Q: What chemical problem does this site pose for a binder?

A: The target, a tyrosine-type recombinase/integrase from Pseudomonas, presents a helical surface with loops alongside, where acidic and basic side chains lie among leucines. A binder has to cover the oily parts while giving partners to the polar groups it buries. The structures and outcomes here are computed, so every effect is plausible but untested.

Q: The target sequence is: MPERDVLLLWLTHTTGLRVTELAQLEISNVLHPSGSVRSEVHLSSAITKGARARNVYLTHARCIDALKRWLDVRLQRGWGGGWI

The starting nanobody is: QVQLQESGGGLVQAGGSLRLSCAASGHTDYIKVTGWFRQAPGKEREFVGAITKFYGTTSYADSVKDRFTISRDNAKNTVYLEMNNLKPEDTAVYYCAAEGITKYGYRSPRAYNYWGQGTQVTVSS

Structure prediction before any mutation:
């Protein structure tokens, strides 16, 4: 999926997320309950695989745009156990 | 909470056109997808089409592709279903539905917790 590939490139470039952390993200990690995009994403120690919990920040406009494009694709398929 | 109200249904001759409206009120920022469904007597509710929040991506059932168009007016919190070249088999109660993020895909009625009350469309020959 080109939308997913673009998002992964922007996320890794702008936030430093590890591949294993990306694999474990869920929609609630990136969206508020209101449906707005979170500017601060909390990574629990479960996501960091034994590293300390930390926050990463979704502040780059092109990363946010890539996320929104990917989310539109995922709405079609649903989020049953979904991550990015 | 989200409330939905359909309007624009009625009686039309085959080959005619109608535009349905789905006006949303309440916590409308919650809505990430709006779907149109229809139910003819004795049949299950079936997917007609949907539009997504972020980029307005549309999807349609094969039976209505190229005849129906979904659009939106974000300032009015309203989604439209433009139905052209109507056929008697399009006769049904049409429902709009809305939801945020769900584990089901938006073609499934199970994806939606918020529903309008429906508007009757009747296509005569």
């Amino acid at each position: 999926m080109p939308e997913r590939d673009v998002l992964l490139l922007w996320l890794t470039h702008t936030t430093g997320l590890r591949v294993t952390e990306l694999a474990q993200l869920e929609i609630s990690n990136v969206l508020h309950p209101s449906g707005s995009v979170r500017s601060e994403v909390h990574l629990s120690s479960a996501i960091t695989k034994g590293a300390r919990a930390r926050n990463v920040y979704l502040t780059h406009a092109r990363c946010i745009d890539a996320l929104k494009r990917w989310l539109d694709v995922r709405l079609q398929r649903g989020w049953g156990g979904g991550w990015i | 909470q989200v409330q939905l109200q359909e309007s624009g249904g009625g009686l039309v001759q085959a080959g005619g056109s109608l535009r349905l409206s789905c006006a949303a009120s309440g916590h409308t920022d919650y809505i990430k997808v709006t779907g149109w469904f229809r139910q003819a007597p004795g049949k299950e509710r079936e997917f007609v089409g949907a539009i997504t929040k972020f980029y307005g991506t549309t999807s349609y059932a094969d039976s209505v592709k190229d005849r129906f168009t979904i659009s939106r007016d974000n300032a009015k919190n309203t989604v439209y279903l433009e139905m052209n070249n109507l056929k008697p088999e399009d006769t049904a109660v049409y429902y709009c539905a809305a939801e945020g993020i769900t584990k089901y895909g938006y073609r499934s009625p199970r994806a939606y917790n918020y529903w309008g009350q429906g508007t009757q469309v009747t296509v005569s020959s």

How do they meet?

A: Numbering runs sequentially along each chain, without an antibody scheme. The binder's CDR2 lies along the target helix from D65 to Q76, with T52, F54, Y55 and T57 hydrogen bonding to target D72. Binder K32 in CDR1 touches target G35 and L75, and in CDR3, I101 meets target I27 and L31 while Y106 meets L75 and Q76. Each candidate changes the binder and is compared with the parent, the best design so far.

Q: What does K103Y do?

A: It is expected to hurt, so the starting design remains the parent. The CDR3 lysine only grazes target G78, W79 and G80, yet with tyrosine the binder cannot be placed reliably. Such faint contacts do not explain the loss.

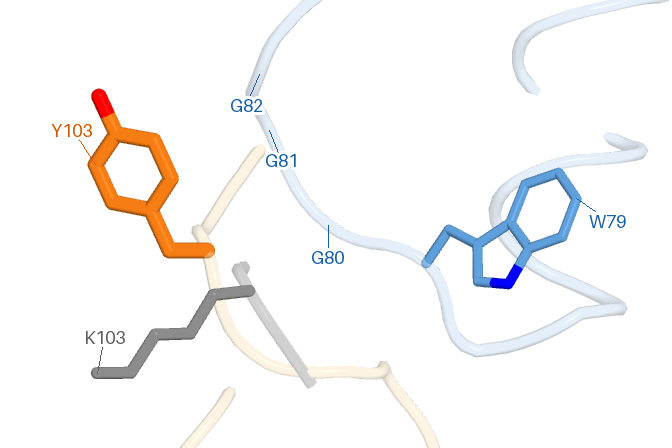
K103Y beside target W79, G80, G81 and G82, with the old side chain gray, the new one orange and target residues blue. In every panel, a dashed line is a polar contact in that particular model; the text follows the consensus of the predictions, so the two can differ.

Q: How about F54K+G105F?

A: This pair is expected to hurt too, and no dependable binding mode emerges. Binder F54 rests against target K68 and L71, so lysine would trade an oily ring for a positive charge beside another. G105 skims target L75 through G78, where phenylalanine may not fit. Either could be responsible.

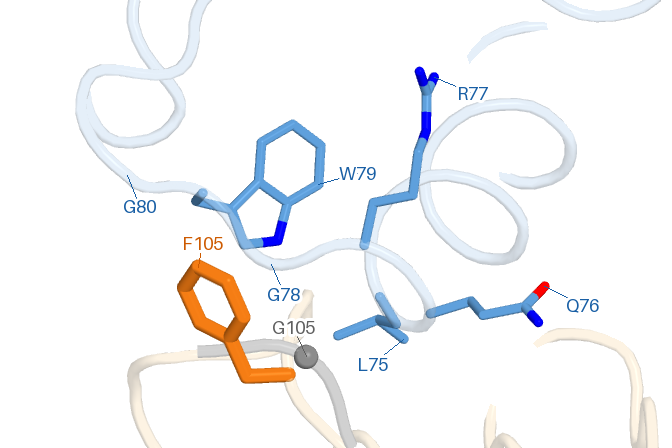
G105F near target L75 through G80, with the variant laid onto the earlier design's pose.

Q: And Y55H+I101F+Y106R?

A: Together they are expected to help, and the candidate becomes the parent. Binder H55 keeps tyrosine's hydrogen bonds to the side chains of target D65 and D72, the latter through its backbone, and exchanges a bond to the D65 backbone for one to R69. F101 retains target I27 and L31 and extends to L71, L75, G80 and G81, as a broader nonpolar side chain might.

At binder position 106, the backbone bond moves from target L75 to Q76, and binder T102 gains one to target G80. This comparison cannot divide the credit.

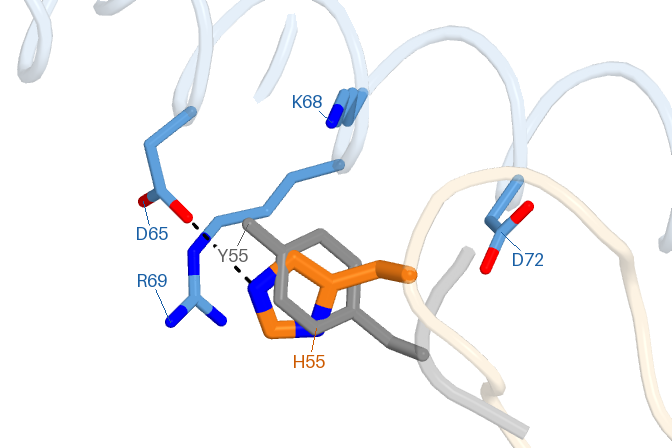
Y55H among target D65, K68, R69 and D72.

Q: What comes of K32Y?

A: It is expected to help and is carried forward. In the parent, the lysine touches only target L75. Tyrosine keeps that, adds L31 and P33, and hydrogen bonds to the backbone of H32, P33 and G35. A ring with a polar tip seems well suited to a loop offering both nonpolar surface and exposed backbone.

Binder Y30 also settles against target P33 and S34, and binder V33 against L75. The gain comes despite lost bonds from binder H55 to target R69 and binder T57 to target D72.

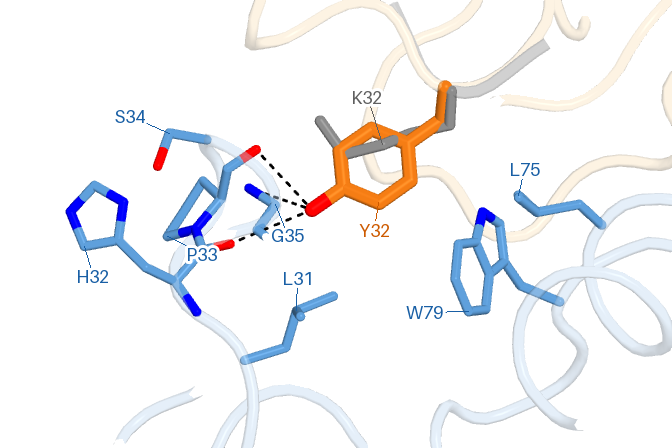
K32Y beside target L31 through G35, L75 and W79.

Q: What about T57K+K103N?

A: The pair is expected to help, making this the new parent. Binder T57 touches target Q76 and bonds to it through its backbone. The longer lysine gives up that bond but lies across D72, V73 and Q76, where its charge may complement the aspartate. Binder K103 brushes target W79 and G80, while asparagine holds no lasting contact. Neither change is isolated.

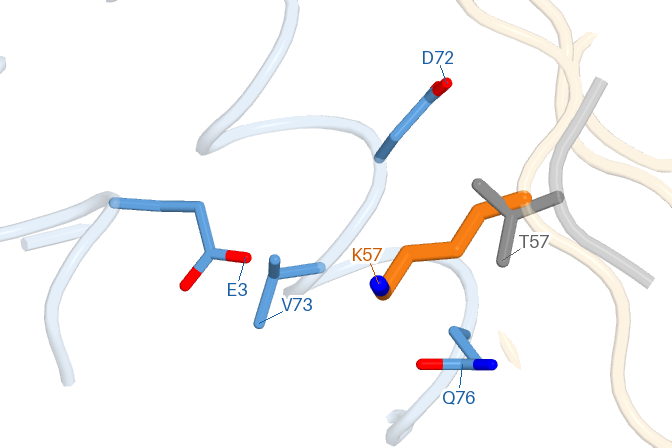
T57K with target E3, D72, V73 and Q76.

Q: How does Y32D+R106Y fare?

A: It is expected to hurt badly, leaving the binder without a reliable placement. Aspartate lacks the ring and reach with which binder Y32 engages the target's L31 to G35 loop. Binder R106 now only skims target G78 and W79, so position 32 is the likelier cause, though unproven.

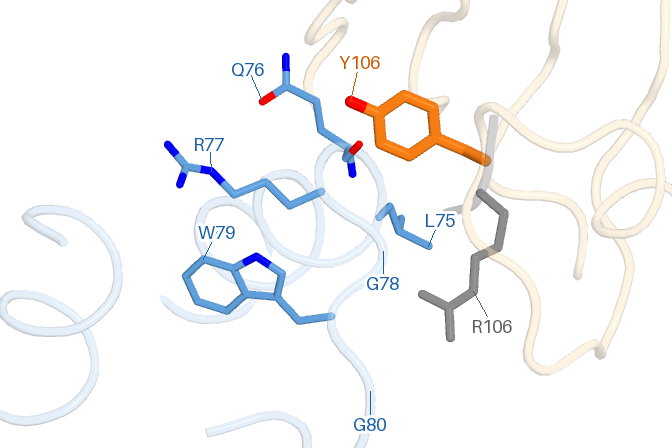
R106Y near target L75 through G80, with the variant laid onto the earlier design's pose.

Q: What follows from V33I+F101Q?

A: These are expected to hurt greatly, and the docking becomes uncertain. In this parent, binder F101 covers target I27, S28, L31 and P33, a mostly nonpolar patch that glutamine probably suits poorly. Binder V33 sits against target L75, where isoleucine's extra carbon could add crowding.

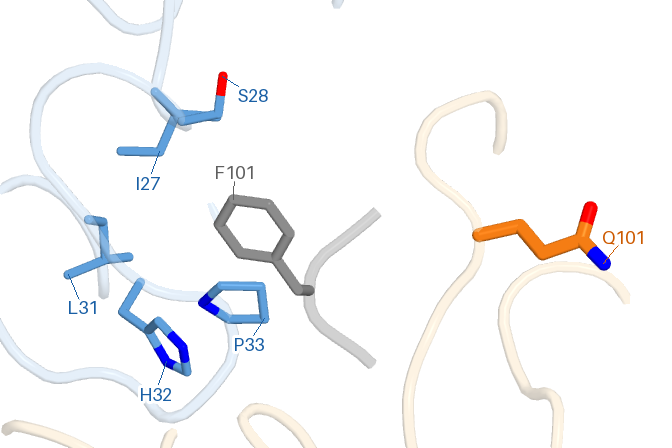
F101Q near target I27, S28, L31, H32 and P33, with the variant laid onto the earlier design's pose.

Q: And Y32I+V33I?

A: That combination is also expected to hurt a great deal, with no trustworthy complex. Isoleucine at binder position 32 stays hydrophobic but has no hydroxyl to offer the target loop's backbone. V33I again alters the contact with target L75, so the blame cannot be assigned.

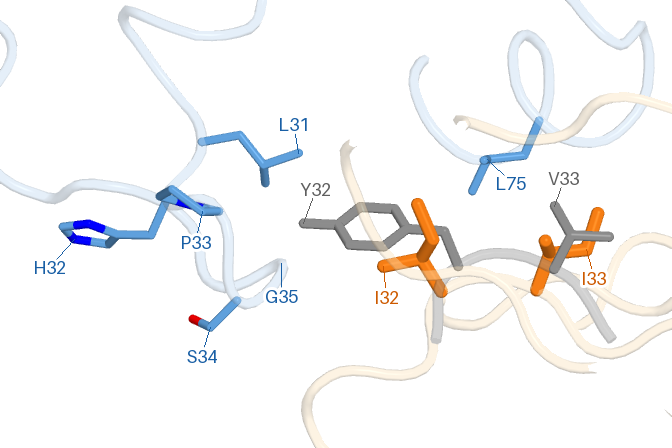
Y32I and V33I beside target L31 through G35 and L75.

Q: What does H55Y do alone?

A: Restoring the tyrosine is expected to hurt. Both residues bond to target D65, lie against K68 and R69, and reach D72 through their backbone. The difference appears next door, where binder F54 loses target L31 and L75. The smaller histidine may let its neighbour seat more fully.

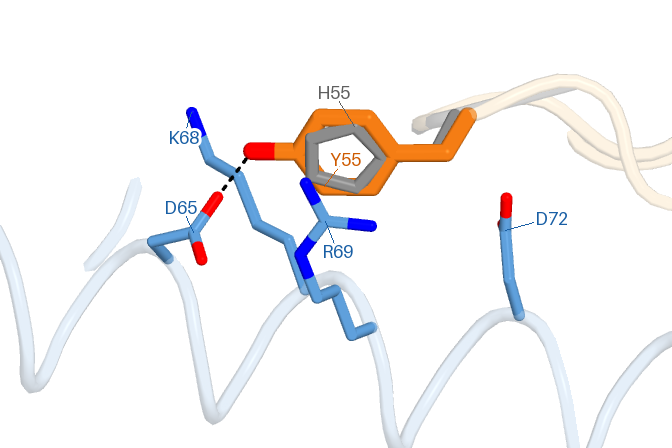
H55Y among target D65, K68, R69 and D72.

Q: How about Y30H+T58K+F101W?

A: The trio is expected to hurt substantially. Binder position 30 lets go of target P33 and S34, and position 58 loses its backbone bond to target Q76. W101 keeps target I27 but leaves S28, L31 and P33 for L71, R74, L75 and G80. It and binder N103 both bond to the G80 backbone.

Meanwhile, binder Y32 loses its bond to target H32 and its packing against P33, and binder K53 loses its bond to target S34. The new contacts apparently cannot make up for a looser hold on that loop.

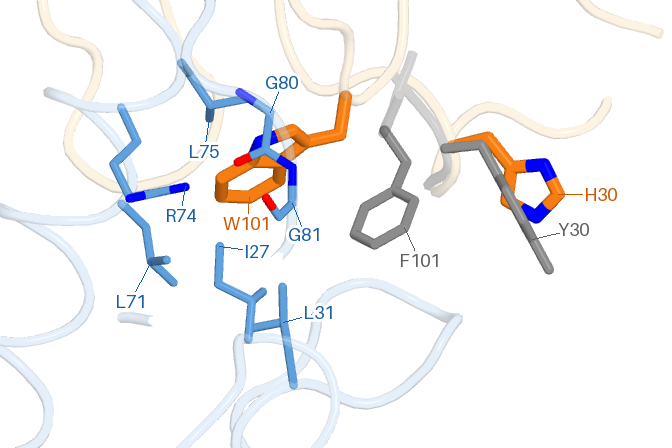
F101W and Y30H with target I27, L31, L71, R74, L75, G80 and G81, with the old binder laid onto the new pose.

Q: What about Y32D+G105L?

A: It is expected to hurt severely, and no clear arrangement is predicted. Binder G105 has no persistent target contact, although leucine could restrict the shape of CDR3. Both candidates with Y32D fare poorly, consistent with a short acid being unable to replace the ring against target L31, P33 and L75.

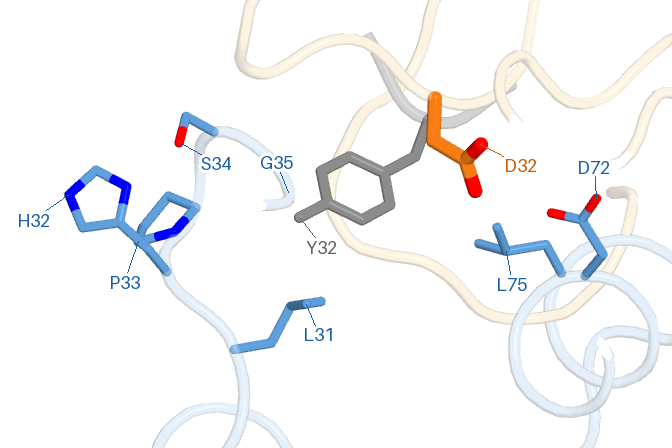
Y32D near target L31 through G35, D72 and L75, with the variant laid onto the earlier design's pose.

Q: And F54Y+G105A?

A: Small as they are, these changes are expected to hurt a lot, and the binder's position becomes unclear. Binder F54 is surrounded by target L31, G35, K68, L71, D72 and L75, where an added hydroxyl may lack room or a partner. Alanine could instead disturb a CDR3 conformation that relies on glycine.

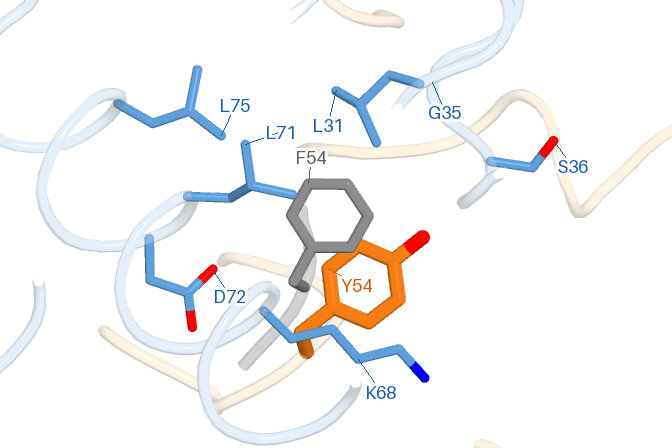
F54Y among target L31, G35, S36, K68, L71, D72 and L75.

Q: What does D29Q do?

A: It is expected to hurt. The CDR1 aspartate rests against target S34, whereas the longer, neutral glutamine only brushes it. Binder F101 gains target G81, without rescuing the candidate. Aspartate may fit the loop's edge better, but the contacts offer only a thin explanation.

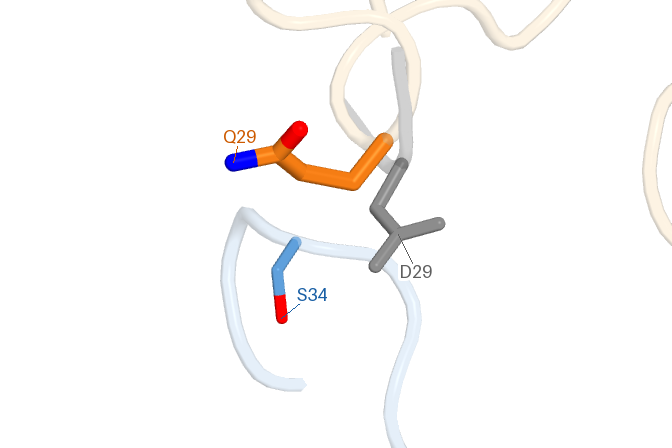
D29Q beside target S34.

Q: How does K53S+H55Y turn out?

A: The two are expected to hurt heavily, with no convincing docking. Binder K53 hydrogen bonds to the backbone of target S34, which serine is probably too short to reach. H55Y alone costs less, suggesting that losing the lysine adds to the damage.

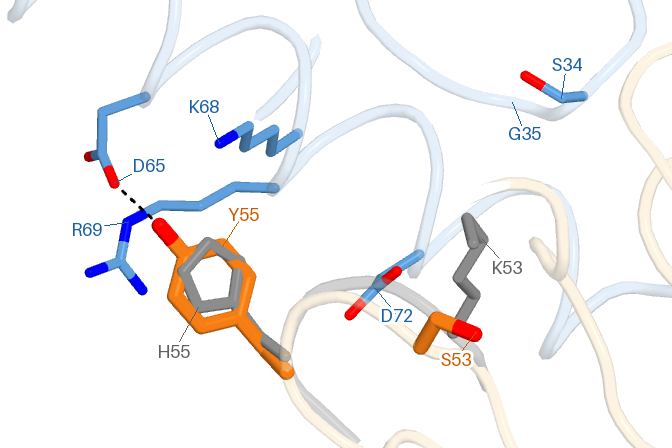
K53S and H55Y with target S34, G35, D65, K68, R69 and D72.

Q: And H55R?

A: This single change is expected to hurt sharply, leaving the complex poorly defined. Arginine could in principle pair with target D65, but histidine's place is against target K68 and R69. A long, positively charged side chain probably meets repulsion and crowding there, whereas the uncharged tyrosine is less disruptive.

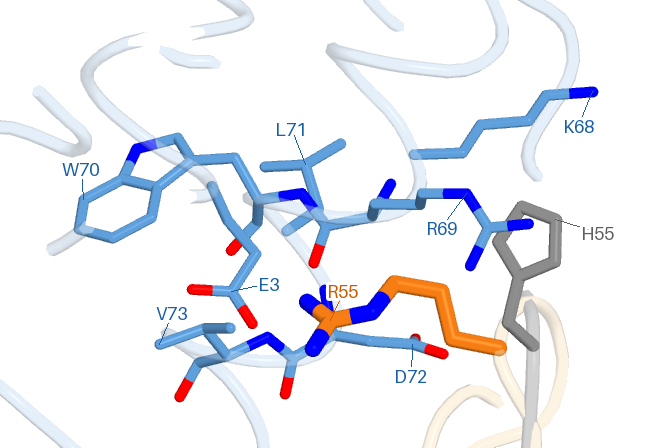
H55R near target E3 and K68 through V73, with the variant laid onto the earlier design's pose.

Q: What comes of T52Y+G105Y?

A: They are expected to hurt considerably, and the binder finds no well-supported position. Binder T52 bonds to target D72 and nestles against L75 and Q76, a space that may be too tight for tyrosine. G105Y also adds bulk to CDR3. Every replacement of that glycine fares poorly, but always alongside another change.

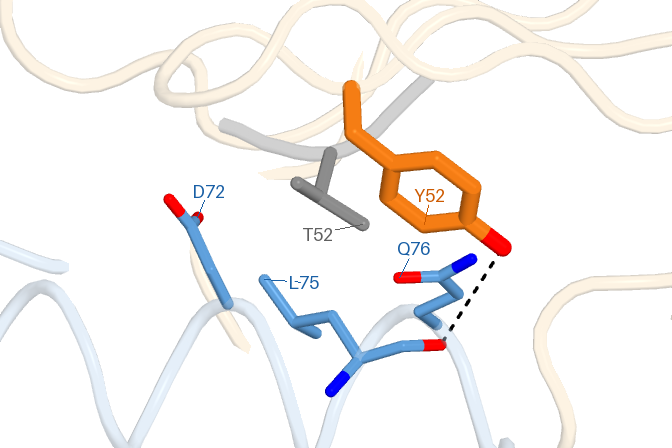
T52Y against target D72, L75 and Q76.

Q: How about T58L+R106Y?

A: This candidate is expected to hurt markedly. Binder Y106 lies against target L75 and Q76, where arginine only grazes G78 and W79, and binder F101 gains L75. However, position 58 loses its backbone bond to target Q76, and binder T52 and K57 lose Q76 too. The tyrosine may be displacing CDR2 from that glutamine, though the leucine could contribute.

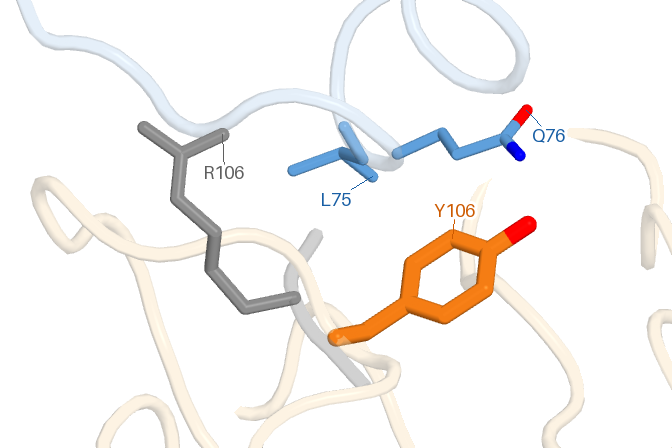
R106Y against target L75 and Q76, with the old binder laid onto the new pose.

Q: And Y32L+T58L+R106G?

A: These changes are expected to hurt. Binder L32 keeps only target L75, giving up tyrosine's contacts with the loop. Binder Y30, K53 and F54 lose their links to target P33, S34 and L31, respectively, while binder Y104 gains target G80 and G81, and G106 makes only glancing contact. L58 retains the backbone bond to target Q76 here, so leucine does not necessarily break it.

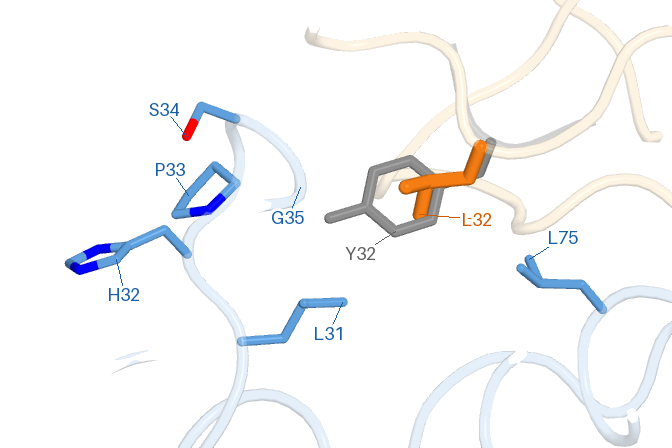
Y32L beside target L31 through G35 and L75.

Q: Which design is best overall?

A: It is the parent carrying K32Y+Y55H+T57K+I101F+K103N+Y106R. It is predicted to be far better than the start, with moderate confidence in its interface.

Its sequence is: QVQLQESGGGLVQAGGSLRLSCAASGHTDYIYVTGWFRQAPGKEREFVGAITKFHGKTSYADSVKDRFTISRDNAKNTVYLEMNNLKPEDTAVYYCAAEGFTNYGRRSPRAYNYWGQGTQVTVSS

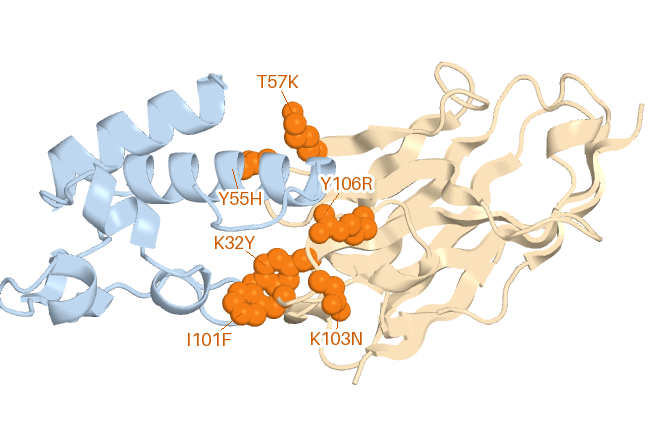
The whole final complex, with the target pale blue, the binder pale orange and side chains that differ from the start as orange spheres.

Q: What does this target want from a binder?

A: The predictions favor holding the target's L31 to G35 loop and its D65 to Q76 helix together. On the loop, they favor tyrosine at binder position 32, for packing and hydrogen bonding, supported by D29, Y30 and the long reach of K53. Binder F54 bridges loop and helix with a nonpolar ring, F101 covers the patch around target I27 and L31, and V33 meets target L75.

Along the helix, they favor a compact polar ring, histidine, at binder position 55. Small, polar T52 and the backbone of positions 54 to 56 bond to target D72, K57 lies alongside, and T58 and S59 engage target Q76. The clearest evidence is at binder positions 29, 32 and 55, since the other preferences rest on grouped changes or contacts alone.

The predictions argue against arginine or tyrosine at 55, glutamine at 29 and, in the starting design, tyrosine at 103. More tentatively, avoid removing the ring at 32, shortening K53, adding polarity at 54 or 101, enlarging 33, 52 or 105, and gaining CDR3 contacts at the expense of the target loop or Q76.